Designing a minibinder against the strand face of bL21c

A tryptophan on an open β-strand surface is an inviting thing to design against: broad, flat and aromatic, it offers a great deal of nonpolar area to any partner that can cover it. The target here, large ribosomal subunit protein bL21c from a eukaryote, presents one in the middle of a strand, among other nonpolar side chains and close to loops that carry charge. The binder is a 74-residue helical minibinder. Structures and effects on binding alike are computed scores and models, not laboratory measurements.

Target sequence: MKYAIVEISGRQFWVETGKYYDFNRIPTKLGQEIILNRVLLVNNDGEVLVGKPYLDTVKIKGKVLEHRRGKKTIVYKMRPKKKTRKKQGHRQELTRILIEDITIK

Starting binder sequence: QEEEEEEEEERLYILKLLLELRSSGNLSSDDKKAVDAVLKYYEEYTASGDPEGLRTLFRIAKLFLRHIAKKQHQ

This is the structural model for those sequences.
Amino acid sequence: MKYAIVEISGRQFWVETGKYYDFNRIPTKLGQEIILNRVLLVNNDGEVLVGKPYLDTVKIKGKVLEHRRGKKTIVYKMRPKKKTRKKQGHRQELTRILIEDITIK
Amino acid sequence: QEEEEEEEEERLYILKLLLELRSSGNLSSDDKKAVDAVLKYYEEYTASGDPEGLRTLFRIAKLFLRHIAKKQHQ
Repeated sequence: MKYAIVEISGRQFWVETGKYYDFNRIPTKLGQEIILNRVLLVNNDGEVLVGKPYLDTVKIKGKVLEHRRGKKTIVYKMRPKKKTRKKQGHRQELTRILIEDITIK
Repeated sequence: QEEEEEEEEERLYILKLLLELRSSGNLSSDDKKAVDAVLKYYEEYTASGDPEGLRTLFRIAKLFLRHIAKKQHQ
């Protein structure tokens, strides 16, 4: 099984090749390839490497598929009775990235 | 007045959970190998006195627990 744990914008994500994930918006063009270089861990078919804090020998190539908005985060629990329903419609901006390859030097 | 920091206790707690998970027999073969590898790095970083390596390990262990729990338990 081949996967990695990367850090993006202070958050850690489990990523596998051939799958896509939604990250906080990254200002890139659709179809552009990006390199995720803050890799905390890689598992390459049972060989696990852990960084100190990052592995500089691992490169993860991703391809930007789309920019989208999340639709979750409907938190209405703190309604101060201000008729602020539209203010509660918060949507997180996300960038969907396909993980194409995890390369270990 | 500061509250006592519980970060070290959290790290030890996560390590304890990984050890219990490793010995439970509930893991898939791939998950077991991953847990073993993380424990091996924990021993290595502890022996070398690498605090940043240990901090990284704890972040990884948290994701392992979430990922494994999602796969094995609902």

The tryptophan is W14 of the target. Around it lie the target's I5, F13, L40, L41, V48 and V50, with Y3 and Q12 adding polar groups, and the loops bring D45, G46, K52 and P53. The starting binder meets this surface with its second and third helices. On helix 2, A37 rests on V48, Y41 on V50 and Y45 on K52, while D50, in the loop that follows, forms a salt bridge with K52. On helix 3, T56 covers L40 and P53, L57 meets V50, I60 reaches I5, L40 and L41, L63 lies over I5, Q12 and F13, F64 sits against I5, W14 and L41, and H67 also meets W14. Each mutant below is compared with the parent, the best design at that point.

The first mutant is E52D/R59L, and its computed binding goes up. Both replacements are on helix 3. In the parent, the binder's R59 makes only light contact with the target's E7 and Q12; L59 settles against Q12 and L40. D52 stays as peripheral as E52 was, lightly touching K52 and P53, and T56 loses P53. A likely reason is that a nonpolar side chain suits L40 better than a charged one, although the two replacements are not separated. E52D/R59L becomes the parent.

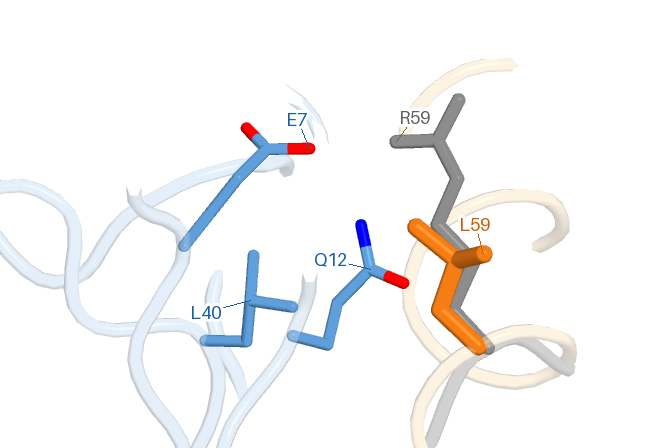
Close-up of R59L with target residues E7, Q12 and L40; the old side chain is gray, the new one orange and the target blue. The close-ups each come from a single predicted structure, whose polar contacts are dashed; the text counts only contacts that most of the models share.

The next mutant replaces a helix 2 tyrosine, Y45D, and the modelled interaction gets much weaker. Y45 lies along the target's K52, whereas D45 has no dependable placement against the target at all. Opposite charges might have been expected to help here. The inference is that a small acidic side chain cannot replace the broad surface of the tyrosine. The parent is unchanged.

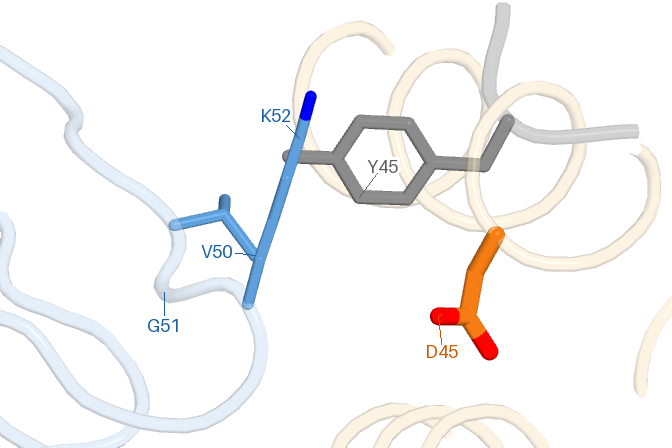
Close-up of Y45D with target residues V50, G51 and K52.

In L63V, a helix 3 side chain in the middle of the site becomes smaller, and computed binding goes up. L63 covers the target's I5, Q12 and F13; V63 keeps I5 and Q12 but exchanges F13 for W14. Nearby, T56 regains P53. Valine is still nonpolar, so it suits this surface, but the exchange of contacts does not clearly show why it does better than leucine. L63V joins the parent.

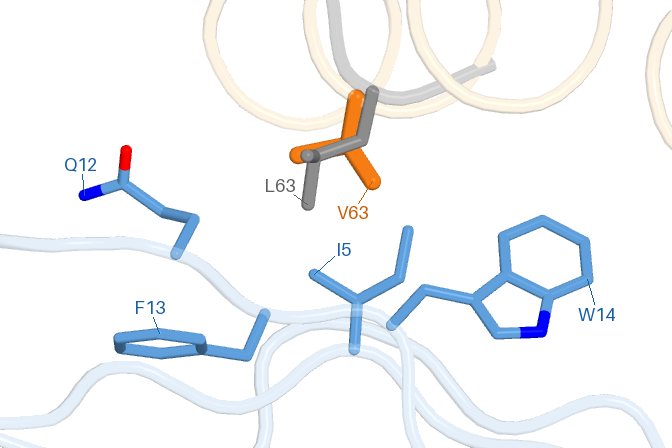
Close-up of L63V with target residues I5, Q12, F13 and W14.

The triple mutant D30E/Y45G/L59W takes computed binding down a long way. At the start of helix 2, E30 does gain the target's M1, through both side-chain contact and a hydrogen bond to its backbone. G45, however, gives up everything Y45 does in this parent: hydrogen bonds to the backbone of V50 and G51, and contact with V50 and K52. W59 keeps Q12 but loses L40, and D50 loses its salt bridge with K52. Glycine has no side chain to cover the target, which probably contributes, but the three effects cannot be divided. The parent stays.

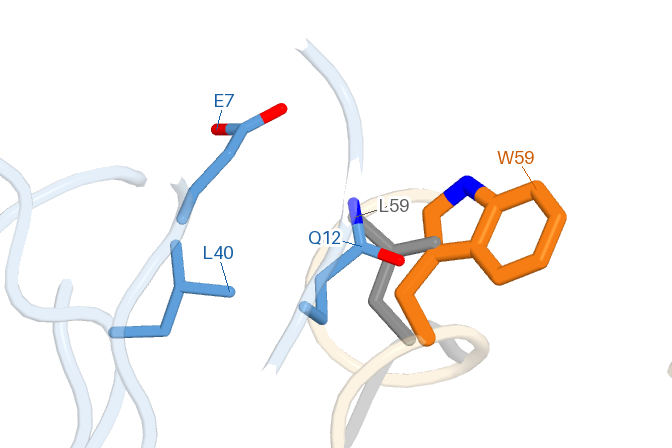
Close-up of L59W with target residues E7, Q12 and L40.

V38L, on helix 2, leaves computed binding about where it was. V38 only grazes the target's L41, and L38 does little more, adding a light touch on V50. One nonpolar side chain replaces another at the margin, so a small effect is unsurprising. The replacement is not carried forward.

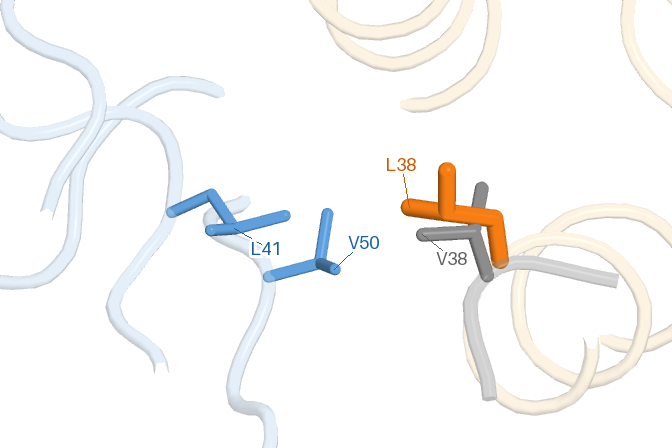
Close-up of V38L with target residues L41 and V50.

The same replacement returns in D30A/V38L/T56Y, and this time the modelled interaction gets stronger. D30 has only a light contact with M1; A30 rests against the target's D45, and its backbone hydrogen-bonds to N43. Y56 keeps the contacts of T56 with L40 and P53. Close by, D31 gains a hydrogen bond to Y3 and K33 reaches G46, while D50 loses its salt bridge with K52. Removing a negative charge from beside D45 may help, and tyrosine offers more surface than threonine, but the gain belongs to the set. All three replacements enter the parent.

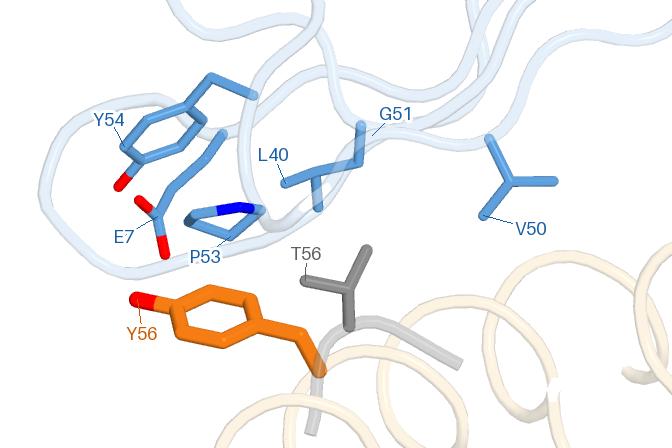
Close-up of T56Y with target residues E7, L40, V50, G51, P53 and Y54.

For A37V/S48A, both on helix 2, computed binding is essentially unchanged. V37 stays on the target's V48, as A37 does, and residue 48 of the binder has no steady contact either way. A slightly larger nonpolar side chain is evidently tolerated beside V48 in the model. The parent remains as it was.

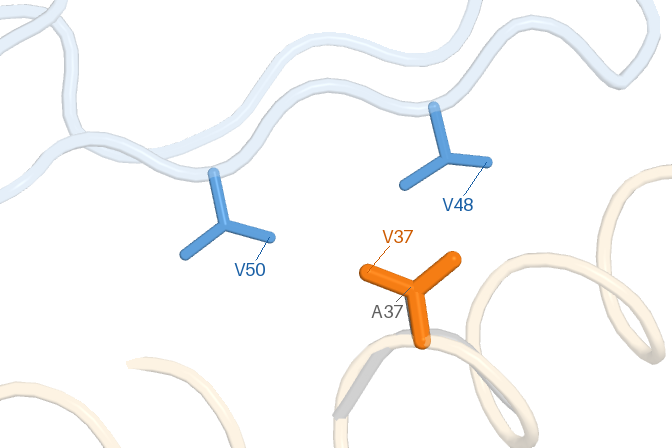
Close-up of A37V with target residues V48 and V50.

A37V appears again in A37V/I68Q, and here computed binding goes down. V37 again holds V48, and neither I68 nor Q68, on helix 3, has a steady target contact. Elsewhere A34 gains V48, L38 gains V50 and F64 gains Y3, while I60 loses L41. The contacts at the replaced positions do not explain the drop, and the pair does not show which replacement is responsible. The parent is kept.

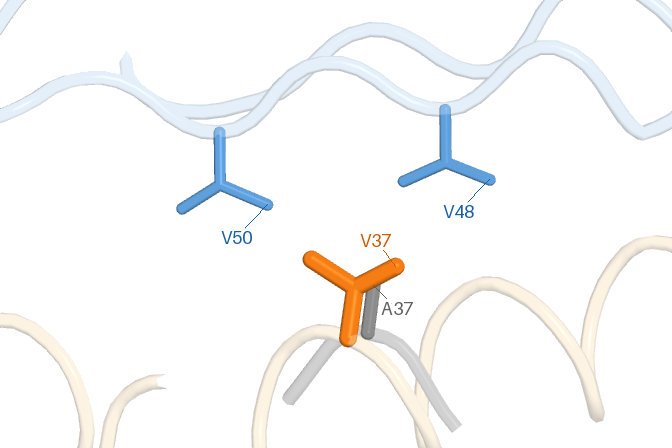
Close-up of A37V, here paired with I68Q, with target residues V48 and V50.

The mutant A34G/L38K/Y41F/Y56I weakens the modelled interaction severely. In the parent, A34 lightly touches the target's Y3, N43 and V48, L38 grazes L41, Y41 covers V50 and K52, and Y56 covers L40 and P53. None of the four new side chains has a dependable placement. Placing a charged lysine near nonpolar L41 is a plausible part of the trouble, but the mutant cannot isolate it. The parent stands.

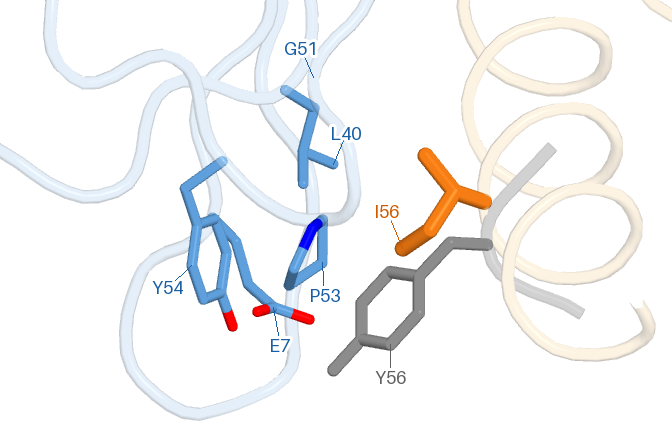
Close-up of Y56I with target residues L40, G51, P53, Y54 and E7.

Y41K/H67P also sends computed binding down a long way. K41 keeps the target's V50 but loses K52, and P67 loses the contact H67 makes with W14. F64 gains Y3 and I5, yet I60 loses L41. Like charges repel, so a lysine facing K52 is a poor exchange for a tyrosine, and proline is a poor fit within a helix; either could contribute. The parent does not change.

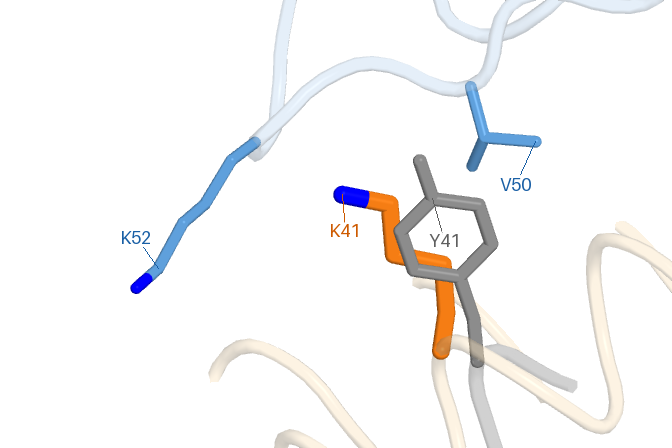
Close-up of Y41K with target residues V50 and K52.

With A37L/L38F, two neighbours on helix 2 become larger, and computed binding goes down. Locally the contacts look richer: L37 covers V48 and V50, F38 covers L41 and V50, and E44 gains a salt bridge with K52. The losses are at the other end of the site, where A30 gives up its backbone hydrogen bond to N43 and its contact with D45, and K33 leaves G46. The added bulk may disturb how the helix sits, though this is an inference. The parent is retained.

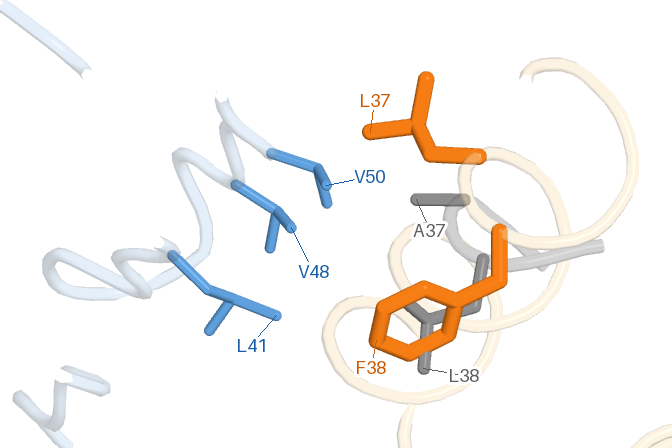
Close-up of A37L and L38F with target residues L41, V48 and V50.

In L19R/A37V/K70A/H73N, computed binding goes up. V37 still meets the target's V48, and the replacements at 19 on helix 1 and at 70 and 73 on helix 3 have no steady target contact before or after. The contacts therefore leave the gain unexplained, and no single replacement can claim it. All four are carried forward.

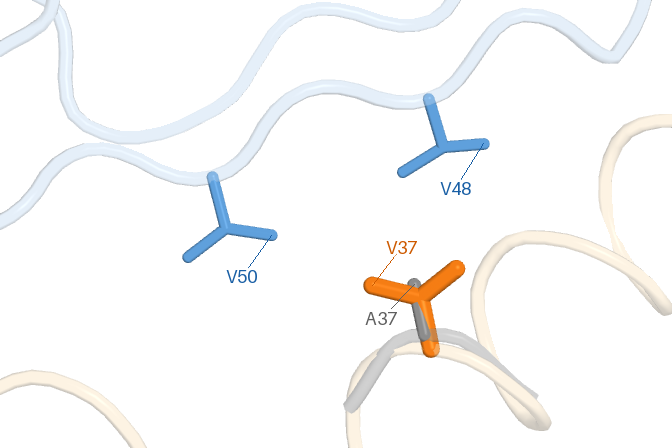
Close-up of A37V, here with L19R, K70A and H73N, with target residues V48 and V50.

The next mutant, Y41F/Y45F/Y56W/F64W, changes four aromatic residues to other aromatics, and its modelled interaction gets weaker. F41 keeps V50 and gains K52, F45 rests more firmly on K52, and W64 adds Y3, including a hydrogen bond, and L41 to its contact with W14. Against this, W56 keeps P53 but loses L40, and V63 loses W14. Removing the tyrosine hydroxyls makes positions 41 and 45 less polar, which may matter, but the listed contacts do not settle it. The parent stays in place.

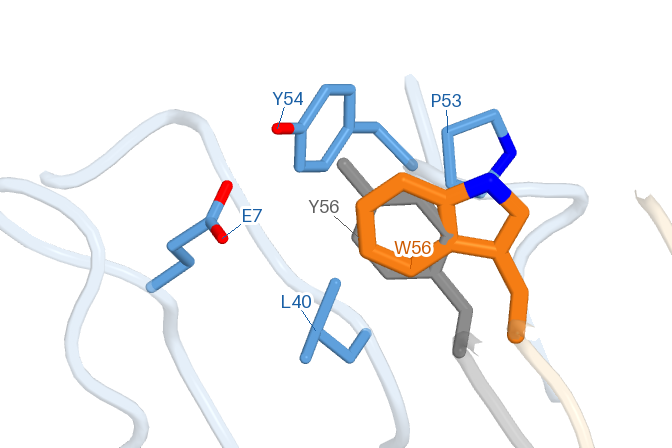
Close-up of Y56W with target residues E7, L40, P53 and Y54.

A30Y/D31L, at the start of helix 2, lowers computed binding by a large margin. Y30 keeps the backbone hydrogen bond to N43 and the contact with D45, and adds M1 and G46. L31 moves onto W14 but gives up the hydrogen bond that D31 makes to Y3, and Y56 loses L40. A nonpolar leucine cannot replace that polar interaction, a plausible part of the loss, with the bulk of Y30 as another candidate. The parent is unchanged.

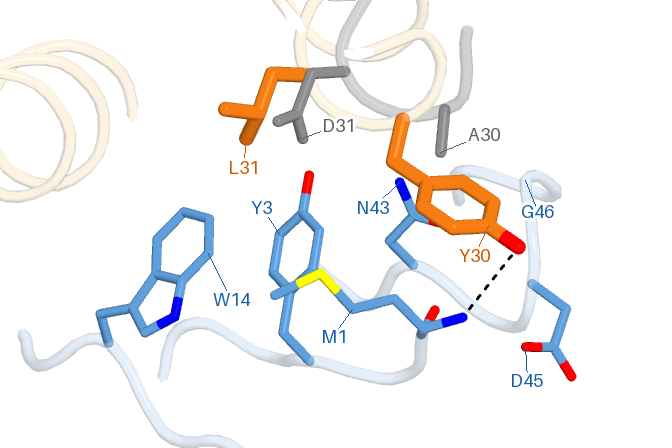
Close-up of A30Y and D31L with target residues M1, Y3, W14, N43, D45 and G46.

A30Q/Y45P/Y56R/V63F takes computed binding far down too, despite several new contacts. Q30 reaches M1, Y3 and N43, with side-chain hydrogen bonds to the backbone of M1 and to N43, but leaves D45. R56 forms a salt bridge with E7 while keeping L40 and P53, and F63 covers the same target residues as V63. P45 loses the light contacts of Y45 with G51 and K52, and L59 loses Q12. Proline tends to disrupt a helix, so Y45P is a reasonable suspect, not a proven one. The parent remains.

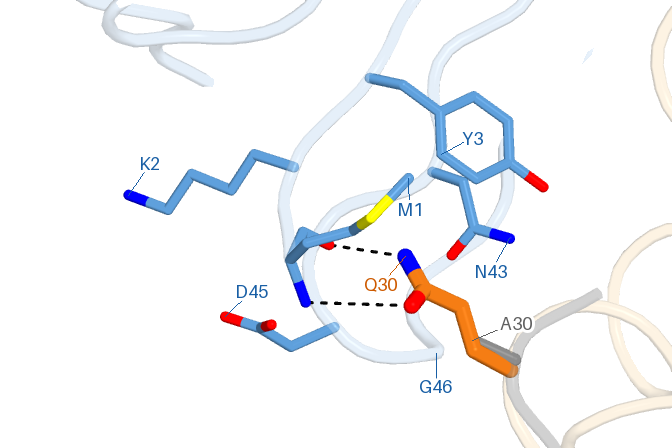
Close-up of A30Q with target residues M1, K2, Y3, N43, D45 and G46.

I68Q returns in E2S/I68Q, and computed binding goes up. S2, near the binder's start, is as far from steady target contact as E2, while Q68 now lightly touches W14. So slight a contact hardly accounts for the improvement, and the pair leaves the credit undivided. Both replacements enter the parent.

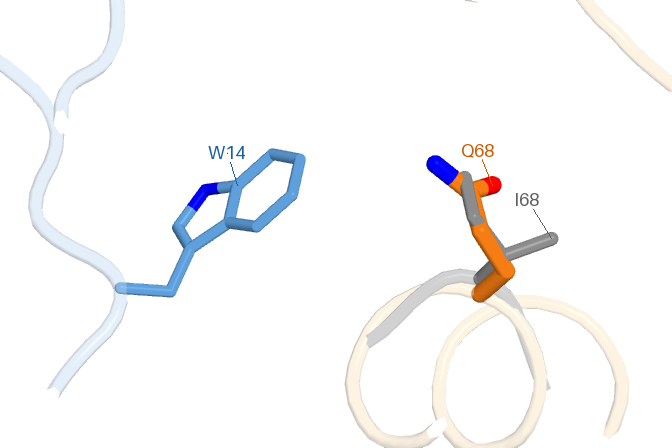
Close-up of I68Q with target residue W14.

In A30D/A34V/Y41P/L59I, computed binding goes down a long way. D30 keeps the backbone hydrogen bond to N43 and its side chain hydrogen-bonds to the backbone of G46, but it sets a negative charge close to the target's D45. V34 gains firmer contact with N43 and V48, and I59 stays on Q12. P41 loses V50 altogether, and V63 loses Q12. Like charges at D45 and a proline within helix 2 both plausibly hurt, but their shares are unknown. The parent is not replaced.

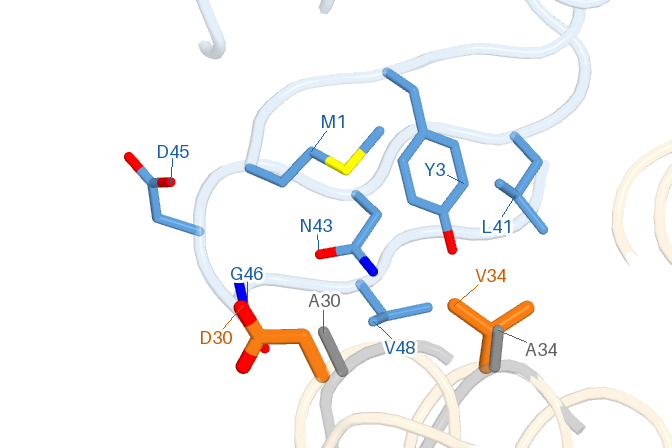
Close-up of A30D and A34V with target residues M1, Y3, L41, N43, D45, G46 and V48.

The best design overall is therefore E2S/I68Q built on its accepted predecessors, with computed binding far above that of the starting binder.

Final binder sequence: QSEEEEEEEERLYILKLLRELRSSGNLSSADKKAVDVLLKYYEEYTASGDPDGLRYLFLIAKVFLRHQAAKQNQ

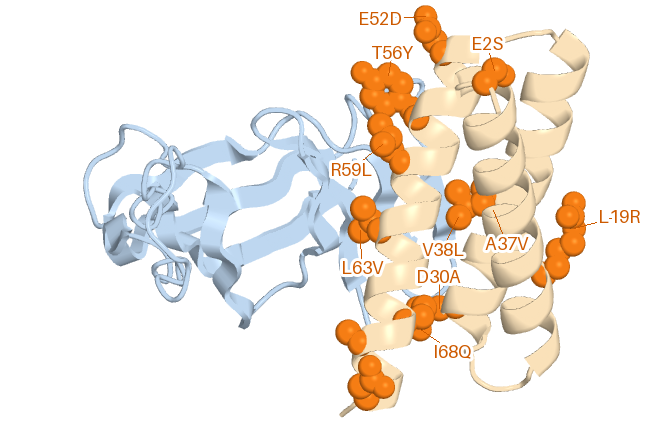
The whole final complex, with the target pale blue, the binder pale orange and the side chains that differ from the start shown as orange spheres.

What this target wants, as far as the predictions go, is a nonpolar helix 3 laid across its strands and a helix 2 that keeps polar contacts at the loops. On helix 3, the model favors medium-sized nonpolar side chains at 59, 60 and 63, over Q12, I5, L40, L41 and W14, with aromatic F64 and H67 also on W14. R66 adds a side-chain hydrogen bond to the backbone of Q12. Tyrosine at 56 covers L40 and P53; isoleucine, tryptophan and arginine there all occur in weaker mutants, but always alongside other replacements.

On helix 2, the predictions favor small, uncharged alanine at 30, beside D45 and N43, and aspartate at 31, which hydrogen-bonds to Y3. K33 lies against G46. Valine at 37 suits V48, though its effect varies with its companions. Tyrosine at 41 covers V50, and tyrosine at 45 is worth keeping near K52: Y45D, tested alone, is strongly unfavorable. The predictions advise against an acid beside D45, a lysine facing K52, and proline within either helix, with the caution that these come from combined mutants. They also show that new contacts do not guarantee stronger computed binding, and that replacements far from the target can accompany a gain the contacts do not explain.